# Mutating a nanobody against a four-helix bundle copper-binding protein

Target, a four-helix bundle copper-binding protein from Micrococcaceae: MNSRNIEQSEYDGTSVGETMSTTRSMMAAHPDGEPSLGQAMTACIEAAFSCAQASDACADACMAEETVAELRKCIRLNLDCAELCVTTGRFLSRLTDVDGNLLKTILMACRDFCTTSAIENEKHAETYPSCRIAAEECRRCEQACQDLLPRPF

Starting nanobody, numbered sequentially along its chain: QVQLVESGGGLVQAGGSLRLSCAASGSIENFKDMGWYRQAPGKERELVAAIPSYGGTIYADSVKGRFTISRDNAKNTVYLQMNSLKPEDTAVYYCNFYQSTGSSADYSGERYWGKGTPVTVSS

In silico complex, binder last:
């Protein structure tokens, strides 16, 4: 049984032209979903997973460079940031019985890792496109965490 | 339209101290991080220290324990207290401010640089 409540508009012969991301769909479907919180939470979850993927890819691309010794710190920070971002995205995805203080702790840590990794990647961004992309993703995730932190949980 | 003005550089003997400052002018708020970079002749520009708006500090390994970064948000000013200076600290020091606007979905970021202030540490 498909658990979604099928929108009447899709079966009236009209195709909805907009597709929600999985994150937005899950937030909308959740019994404890809050419309006022959903946009900031969705943005943070998506930014965290995107940053994790970009950070892992950047670390790997840096390992393939002839100048890898100069990128050692960048590689390490990208790996660490990826791990924190995955953890954060997973924690934010769980809406049931949220402990707000623990979630704020994770968000502050993720933000701090993103800032530190972004600054290191920005040092290399003119030379290495992977570092530029990872820095941009880290800055977006940093901002998403900052936007979410003042909110009540 | 942000203008950064560094001051406090100069010539100092090894073991001495200097305090750099850098103020941003204009109607600018919400700088995310402020920082200091340096460039010695024939070398690439390197991060010395950074201080995000939410606290914490980031230092290059070569300056930890000797340099202290701080910021005054009311004055849009970043400081670098440099103690126990070594000839290897000789460089042009550049302040740097990072500003962002918008949410993560509508994010825009811009980095501003000072013109640099020379620091020479004689042995």
């Amino acid at each position: 049984m498909n658990s979604r409540n099928i929108e009447q508009s899709e079966y009236d012969g009209t195709s909805v032209g907009e597709t929600m991301s999985t994150t937005r769909s899950m937030m909308a479907a959740h019994p404890d979903g809050e419309p006022s919180l959903g946009q900031a939470m969705t943005a943070c979850i998506e930014a965290a997973f995107s940053c994790a993927q970009a950070s892992d890819a950047c670390a790997d691309a840096c390992m393939a460079e002839e100048t890898v010794a100069e990128l050692r710190k960048c590689i390490r920070l990208n790996l660490d940031c990826a791990e924190l971002c995955v953890t954060t995205g997973r924690f934010l995805s769980r809406l049931t019985d949220v402990d707000g203080n623990l979630l704020k702790t994770i968000l502050m840590a993720c933000r701090d890792f993103c800032t530190t990794s972004a600054i290191e990647n920005e040092k290399h961004a003119e030379t290495y496109p992977s570092c530029r992309i990872a820095a941009e993703e880290c800055r977006r995730c940093e901002q998403a965490c900052q936007d979410l932190l003042p909110r009540p949980f | 339209q942000v203008q950064l003005v560094e001051s406090g550089g100069g010539l100092v003997q090894a073991g001495g101290s200097l305090r750099l400052s850098c103020a941003a002018s204009g109607s600018i708020e919400n700088f995310k991080d402020m920082g200091w970079y340096r460039q010695a002749p024939g070398k690439e520009r390197e991060l010395v220290a950074a201080i995000p708006s939410y606290g914490g500090t980031i230092y290059a390994d070569s300056v930890k324990g000797r340099f202290t970064i701080s910021r005054d948000n009311a004055k849009n000013t970043v400081y670098l207290q440099m103690n126990s200076l070594k000839p290897e600290d000789t460089a042009v020091y550049y302040c740097n401010f990072y500003q962002s606007t918008g949410s993560s979905a509508d994010y825009s970021g811009e980095r501003y640089w000072g013109k640099g202030t020379p620091v020479t540490v004689s042995s």

Every structure and outcome here is a computed prediction; nothing has been measured.

## Around target R139

Round 1. Does Y98->P in the binder confer improved recognition of the target?

Prediction: No, recognition worsens greatly. In the starting design, our first reference, Y98 in CDR3 rests against target R139. With proline there, the binder cannot be placed reliably. Losing the aromatic ring probably matters, and proline may also distort the backbone.

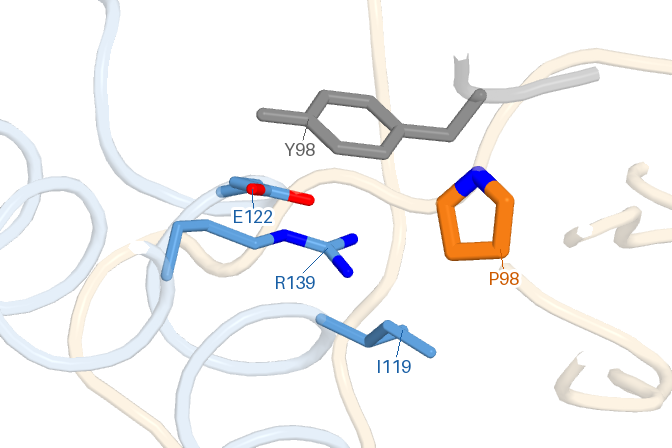
Y98->P overlaid on the reference pose, with the old side chain gray, the new one orange, and target I119, E122 and R139 blue. Dashes in these pictures mark polar contacts in a single prediction; the text goes by what most predictions agree on, which may be fewer bonds.

Round 2. Does D33->F make the binder–target association less stable?

Prediction: Yes, the modelled association is far less stable. Binder D33, in CDR1, forms a salt bridge with target R139. Phenylalanine is bulky and offers arginine no hydrogen-bonding partner, which may explain why no convincing complex emerges.

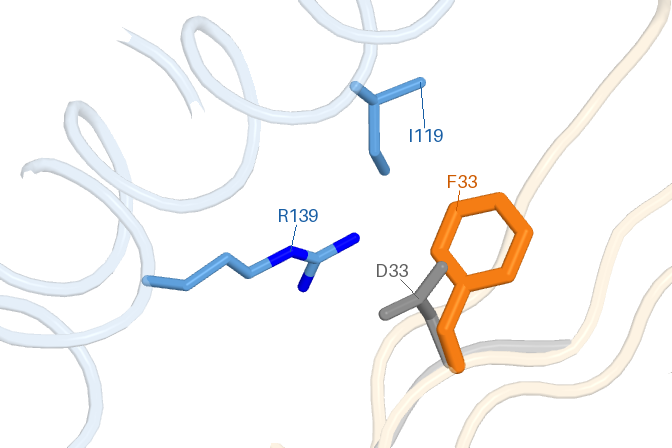
D33->F overlaid on the reference pose, beside target I119 and R139.

Round 3. Suppose you are considering ordering D33->V + S103->A. Would it bind better or worse than the reference?

Prediction: Worse; expected binding drops sharply. Valine cannot keep the salt bridge to target R139, and the binder's placement becomes uncertain. Binder S103 in CDR3 only grazes target Q143 and D147, so position 33 is the likelier cause, though the pair does not separate their effects.

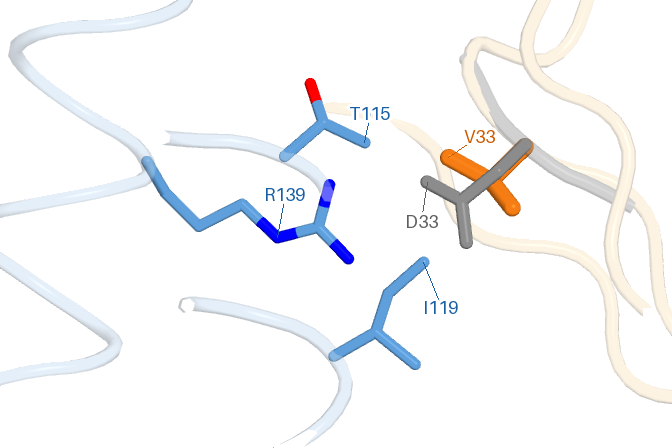
D33->V overlaid on the reference pose, near target T115, I119 and R139.

Round 4. What verdict would you give D33->T?

Prediction: Favourable; computed binding rises greatly, and this variant becomes the reference. Threonine replaces the salt bridge with a hydrogen bond to target R139 and also packs against target I119. Its hydroxyl and methyl groups seem suited to a spot between a charged residue and a hydrophobic one.

Elsewhere, binder L47, P52 and Y54 gain packing against target K123, I119 and Q146, respectively. Binder K32 loses its salt bridge to target E142, and Y54 gives up its hydrogen bond and packing with target T115.

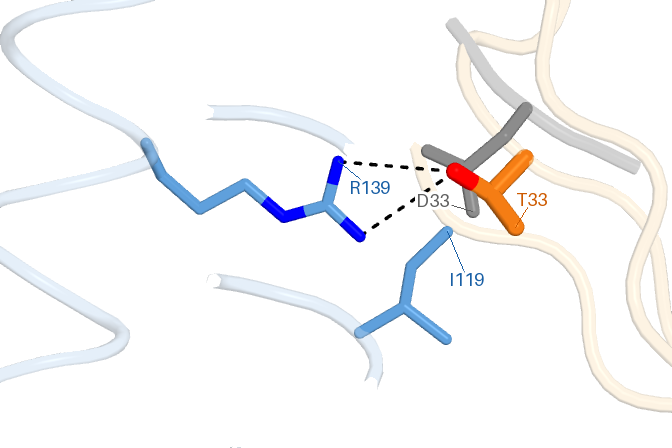
D33->T beside target I119 and R139.

## The edge near target Q143 and D147

Round 5. In which direction does G56->L + S104->A shift affinity?

Prediction: Upward; affinity likely rises, and both mutations join T33 in the reference. In CDR3, A104 keeps serine's packing against target A144 and adds a backbone hydrogen bond to target D147. Position 56 in CDR2 has no lasting target contact before or after, while binder P52 loses contact with target I119. The new bond may help, but neither mutation can be credited alone.

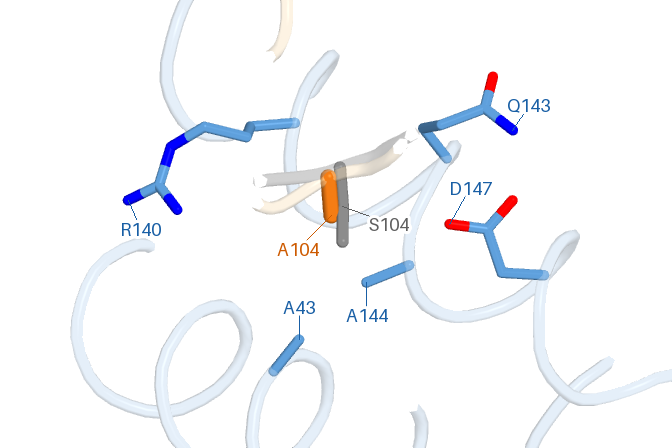
S104->A with target R140, Q143, A144 and D147.

Round 6. Does S103->T improve recognition of the target?

Prediction: No; recognition is essentially unaffected. Serine brushes target Q143 and D147, whereas threonine, with its extra methyl, packs against D147. That closer contact brings no evident benefit, and the reference keeps serine.

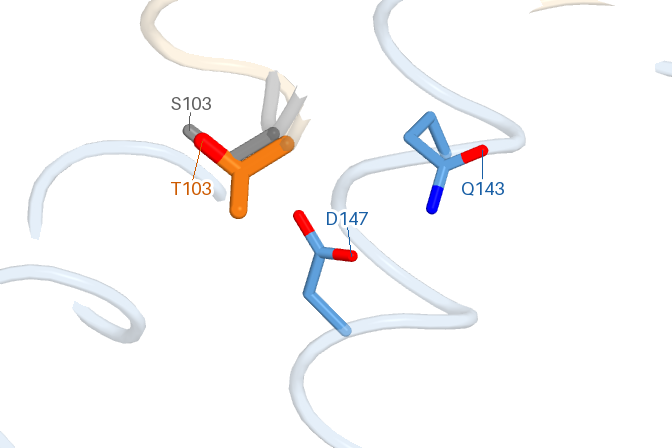
S103->T beside target Q143 and D147.

Round 7. Does F31->N make the association less stable?

Prediction: Yes, computed stability falls steeply. F31 in CDR1 has no persistent target contact. Asparagine hydrogen-bonds to target Q143, but the binder shifts: its K32 loses a hydrogen bond to that same residue, and its T33 leaves target I119. The new bond appears to come at the expense of established contacts.

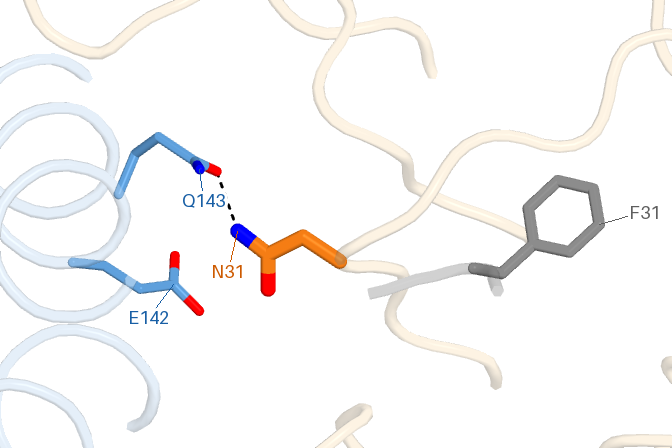
F31->N near target E142 and Q143, with the reference binder overlaid on the new pose.

Round 8. If you ordered F31->N + D106->G, would it bind better or worse than the reference?

Prediction: Neither; expected binding is about the same, and the reference stands. Neither position holds the target steadily before or after, although binder A104 gains packing against target Q143. D106->G in CDR3 apparently offsets the cost of N31, in a way the contacts do not explain.

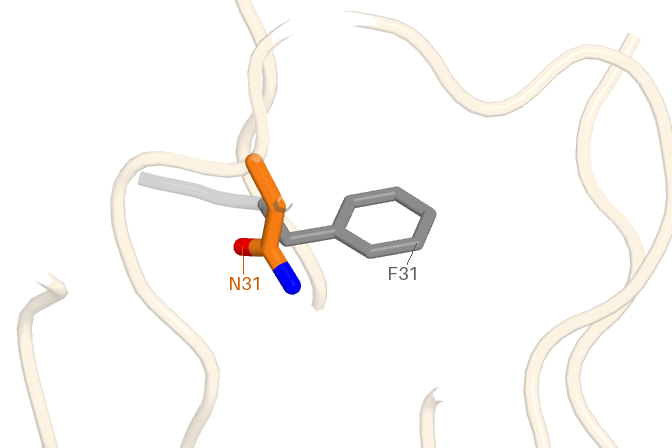
F31->N, with no target residue close enough to draw.

## The loops facing the target helices

Round 9. What is your verdict on Y54->D + Y107->K?

Prediction: Unfavourable; modelled binding goes far down. Y54 in CDR2 lies against target R111, E142 and Q146 and hydrogen-bonds to E142. Y107 in CDR3 covers target R139, R140 and Q143. With both replaced, no dependable binding arrangement appears. Besides removing the rings, the pair could put aspartate near acidic E142 and lysine near the target's arginines; either mutation might be responsible.

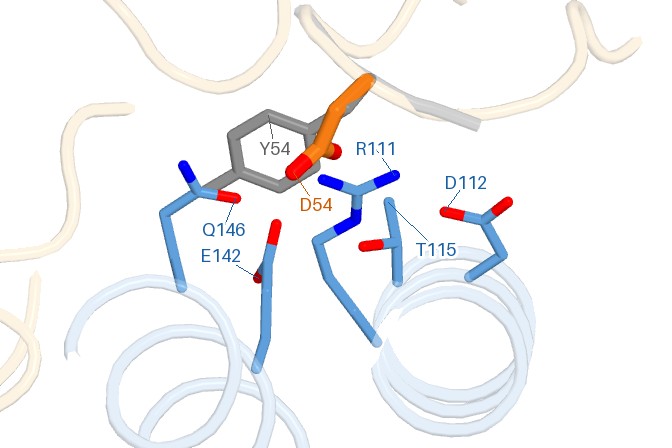
Y54->D overlaid on the reference pose, near target R111, D112, E142 and Q146.

Round 10. Which way does P52->T + S103->T move affinity?

Prediction: Downward; affinity likely drops. P52 in CDR2 sits against target T115, which threonine only skims, while position 103 remains in glancing contact with target Q143 and D147. Binder T33, A50 and I58 all lose their packing against target I119, and binder E44 approaches the like-charged target E70.

New contacts, from binder L47 to target I119 and a hydrogen bond from binder Y54 to target T115, do not compensate. Since S103->T alone is neutral, P52->T is the probable cause, perhaps because proline holds the loop in shape.

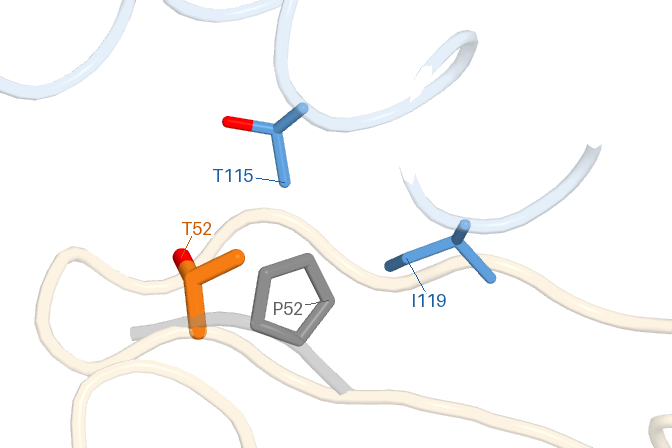
P52->T beside target T115 and I119.

Round 11. Does E29->S confer better recognition?

Prediction: No; recognition stays about level. Neither glutamate nor serine at this CDR1 position engages the target consistently, so the charge seems to matter little. Binder R111 gains packing against target E122, but the mutation is not carried forward.

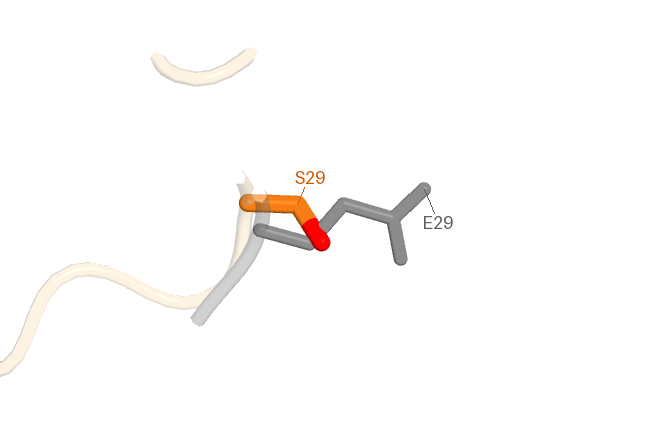
E29->S, with no target residue near enough to show.

Round 12. Does Y98->D destabilise the association?

Prediction: Yes, the modelled complex is much less stable. Aspartate trades tyrosine's packing on target R139 for a salt bridge, but also sits near negatively charged target E122. Binder R111 loses its salt bridge to E122 and packs against it instead, while moving away from R139. Together with the proline result, this suggests the site prefers an uncharged aromatic ring.

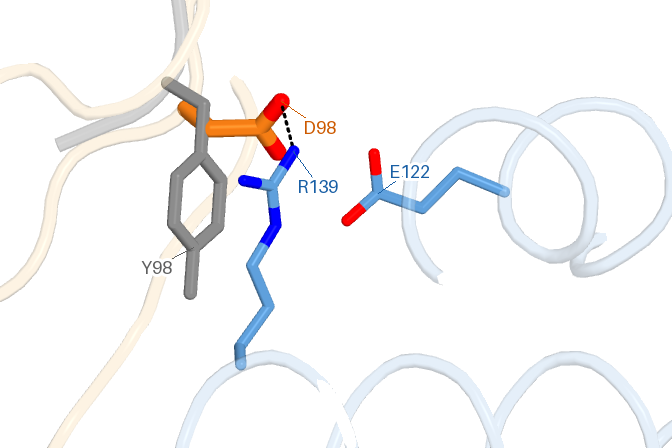
Y98->D with target E122 and R139.

Round 13. You are weighing an order for F31->N + A105->G. Should it bind better or worse than the reference?

Prediction: Much worse; expected binding falls away. Neither binder F31 nor A105 in CDR3 steadily touches the target, yet the variant finds no reliable placement. The contacts leave this unexplained. Unlike glycine at 106, glycine at 105 does not offset N31.

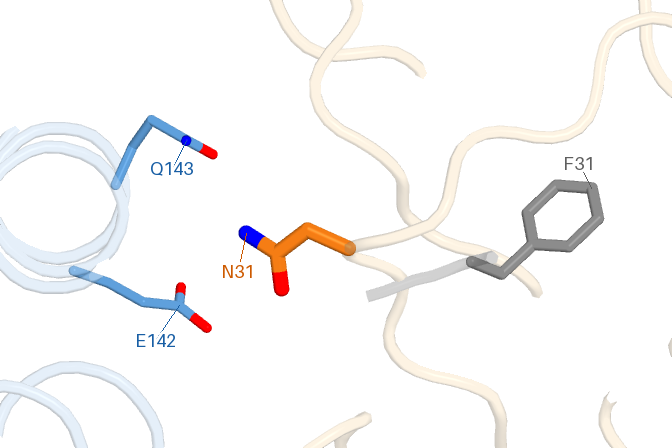
F31->N overlaid on the reference pose, near target E142 and Q143.

Round 14. How would you judge Y54->R + G55->P?

Prediction: Unfavourable; computed binding declines sharply, and the complex is poorly defined. The binder loses the tyrosine that spans target R111, E142 and Q146, along with a glycine that lightly touches target D112. Arginine might be repelled by target R111, or proline might strain CDR2; the pair cannot distinguish these possibilities.

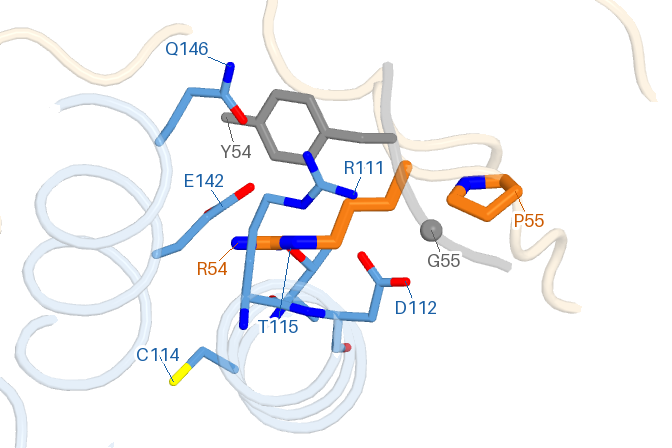
Y54->R + G55->P overlaid on the reference pose, near target R111, D112, E142 and Q146.

Round 15. In which direction does T33->V shift affinity?

Prediction: Downward; affinity likely drops a long way. Valine has nearly threonine's shape and still packs against target I119, but lacks the hydroxyl that bonds to target R139. A polar link to R139 therefore looks important: aspartate and threonine supply one, while valine and phenylalanine cannot.

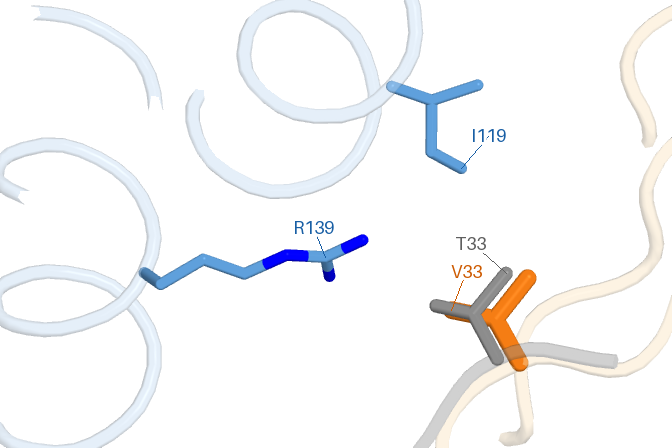
T33->V beside target I119 and R139.

## The whole interface

The best design carries D33->T + G56->L + S104->A and is predicted to bind far better than the start, with a confidently modelled interface.

Its sequence: QVQLVESGGGLVQAGGSLRLSCAASGSIENFKTMGWYRQAPGKERELVAAIPSYGLTIYADSVKGRFTISRDNAKNTVYLQMNSLKPEDTAVYYCNFYQSTGSAADYSGERYWGKGTPVTVSS

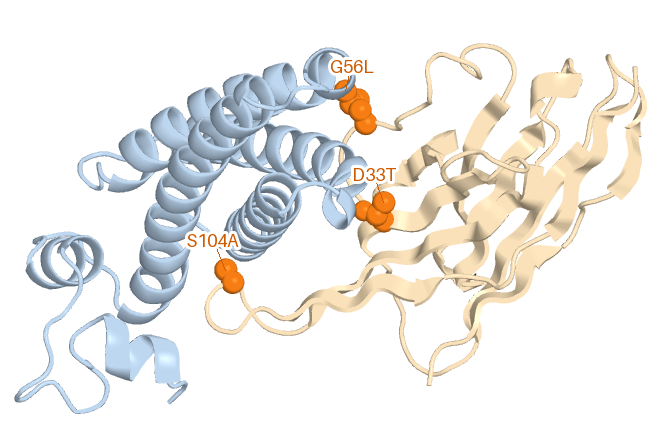
The final complex, with the target pale blue, the binder pale orange and side chains that differ from the start as orange spheres.

The predictions favour a small side chain at binder position 33 that both packs against target I119 and hydrogen-bonds to target R139, as threonine does. They favour keeping the binder's tyrosines: Y98 against target R139, Y107 across target R139, R140 and Q143, and Y54 against target R111, E142 and Q146, although the evidence for Y54 and Y107 comes only from paired mutations.

Around these, binder A50, P52 and I58 supply nonpolar packing on the patch formed by target T115, T116 and I119. Binder K32 hydrogen-bonds to target Q143, and binder R111 pairs with target E122. Small binder A104 fits against target A144 and is favoured together with L56.

The predictions argue against purely hydrophobic residues at binder position 33, proline or negative charge at 98, and probably threonine at 52. Replacing binder F31 with asparagine is also risky, even though F31 itself makes no steady contact with the target.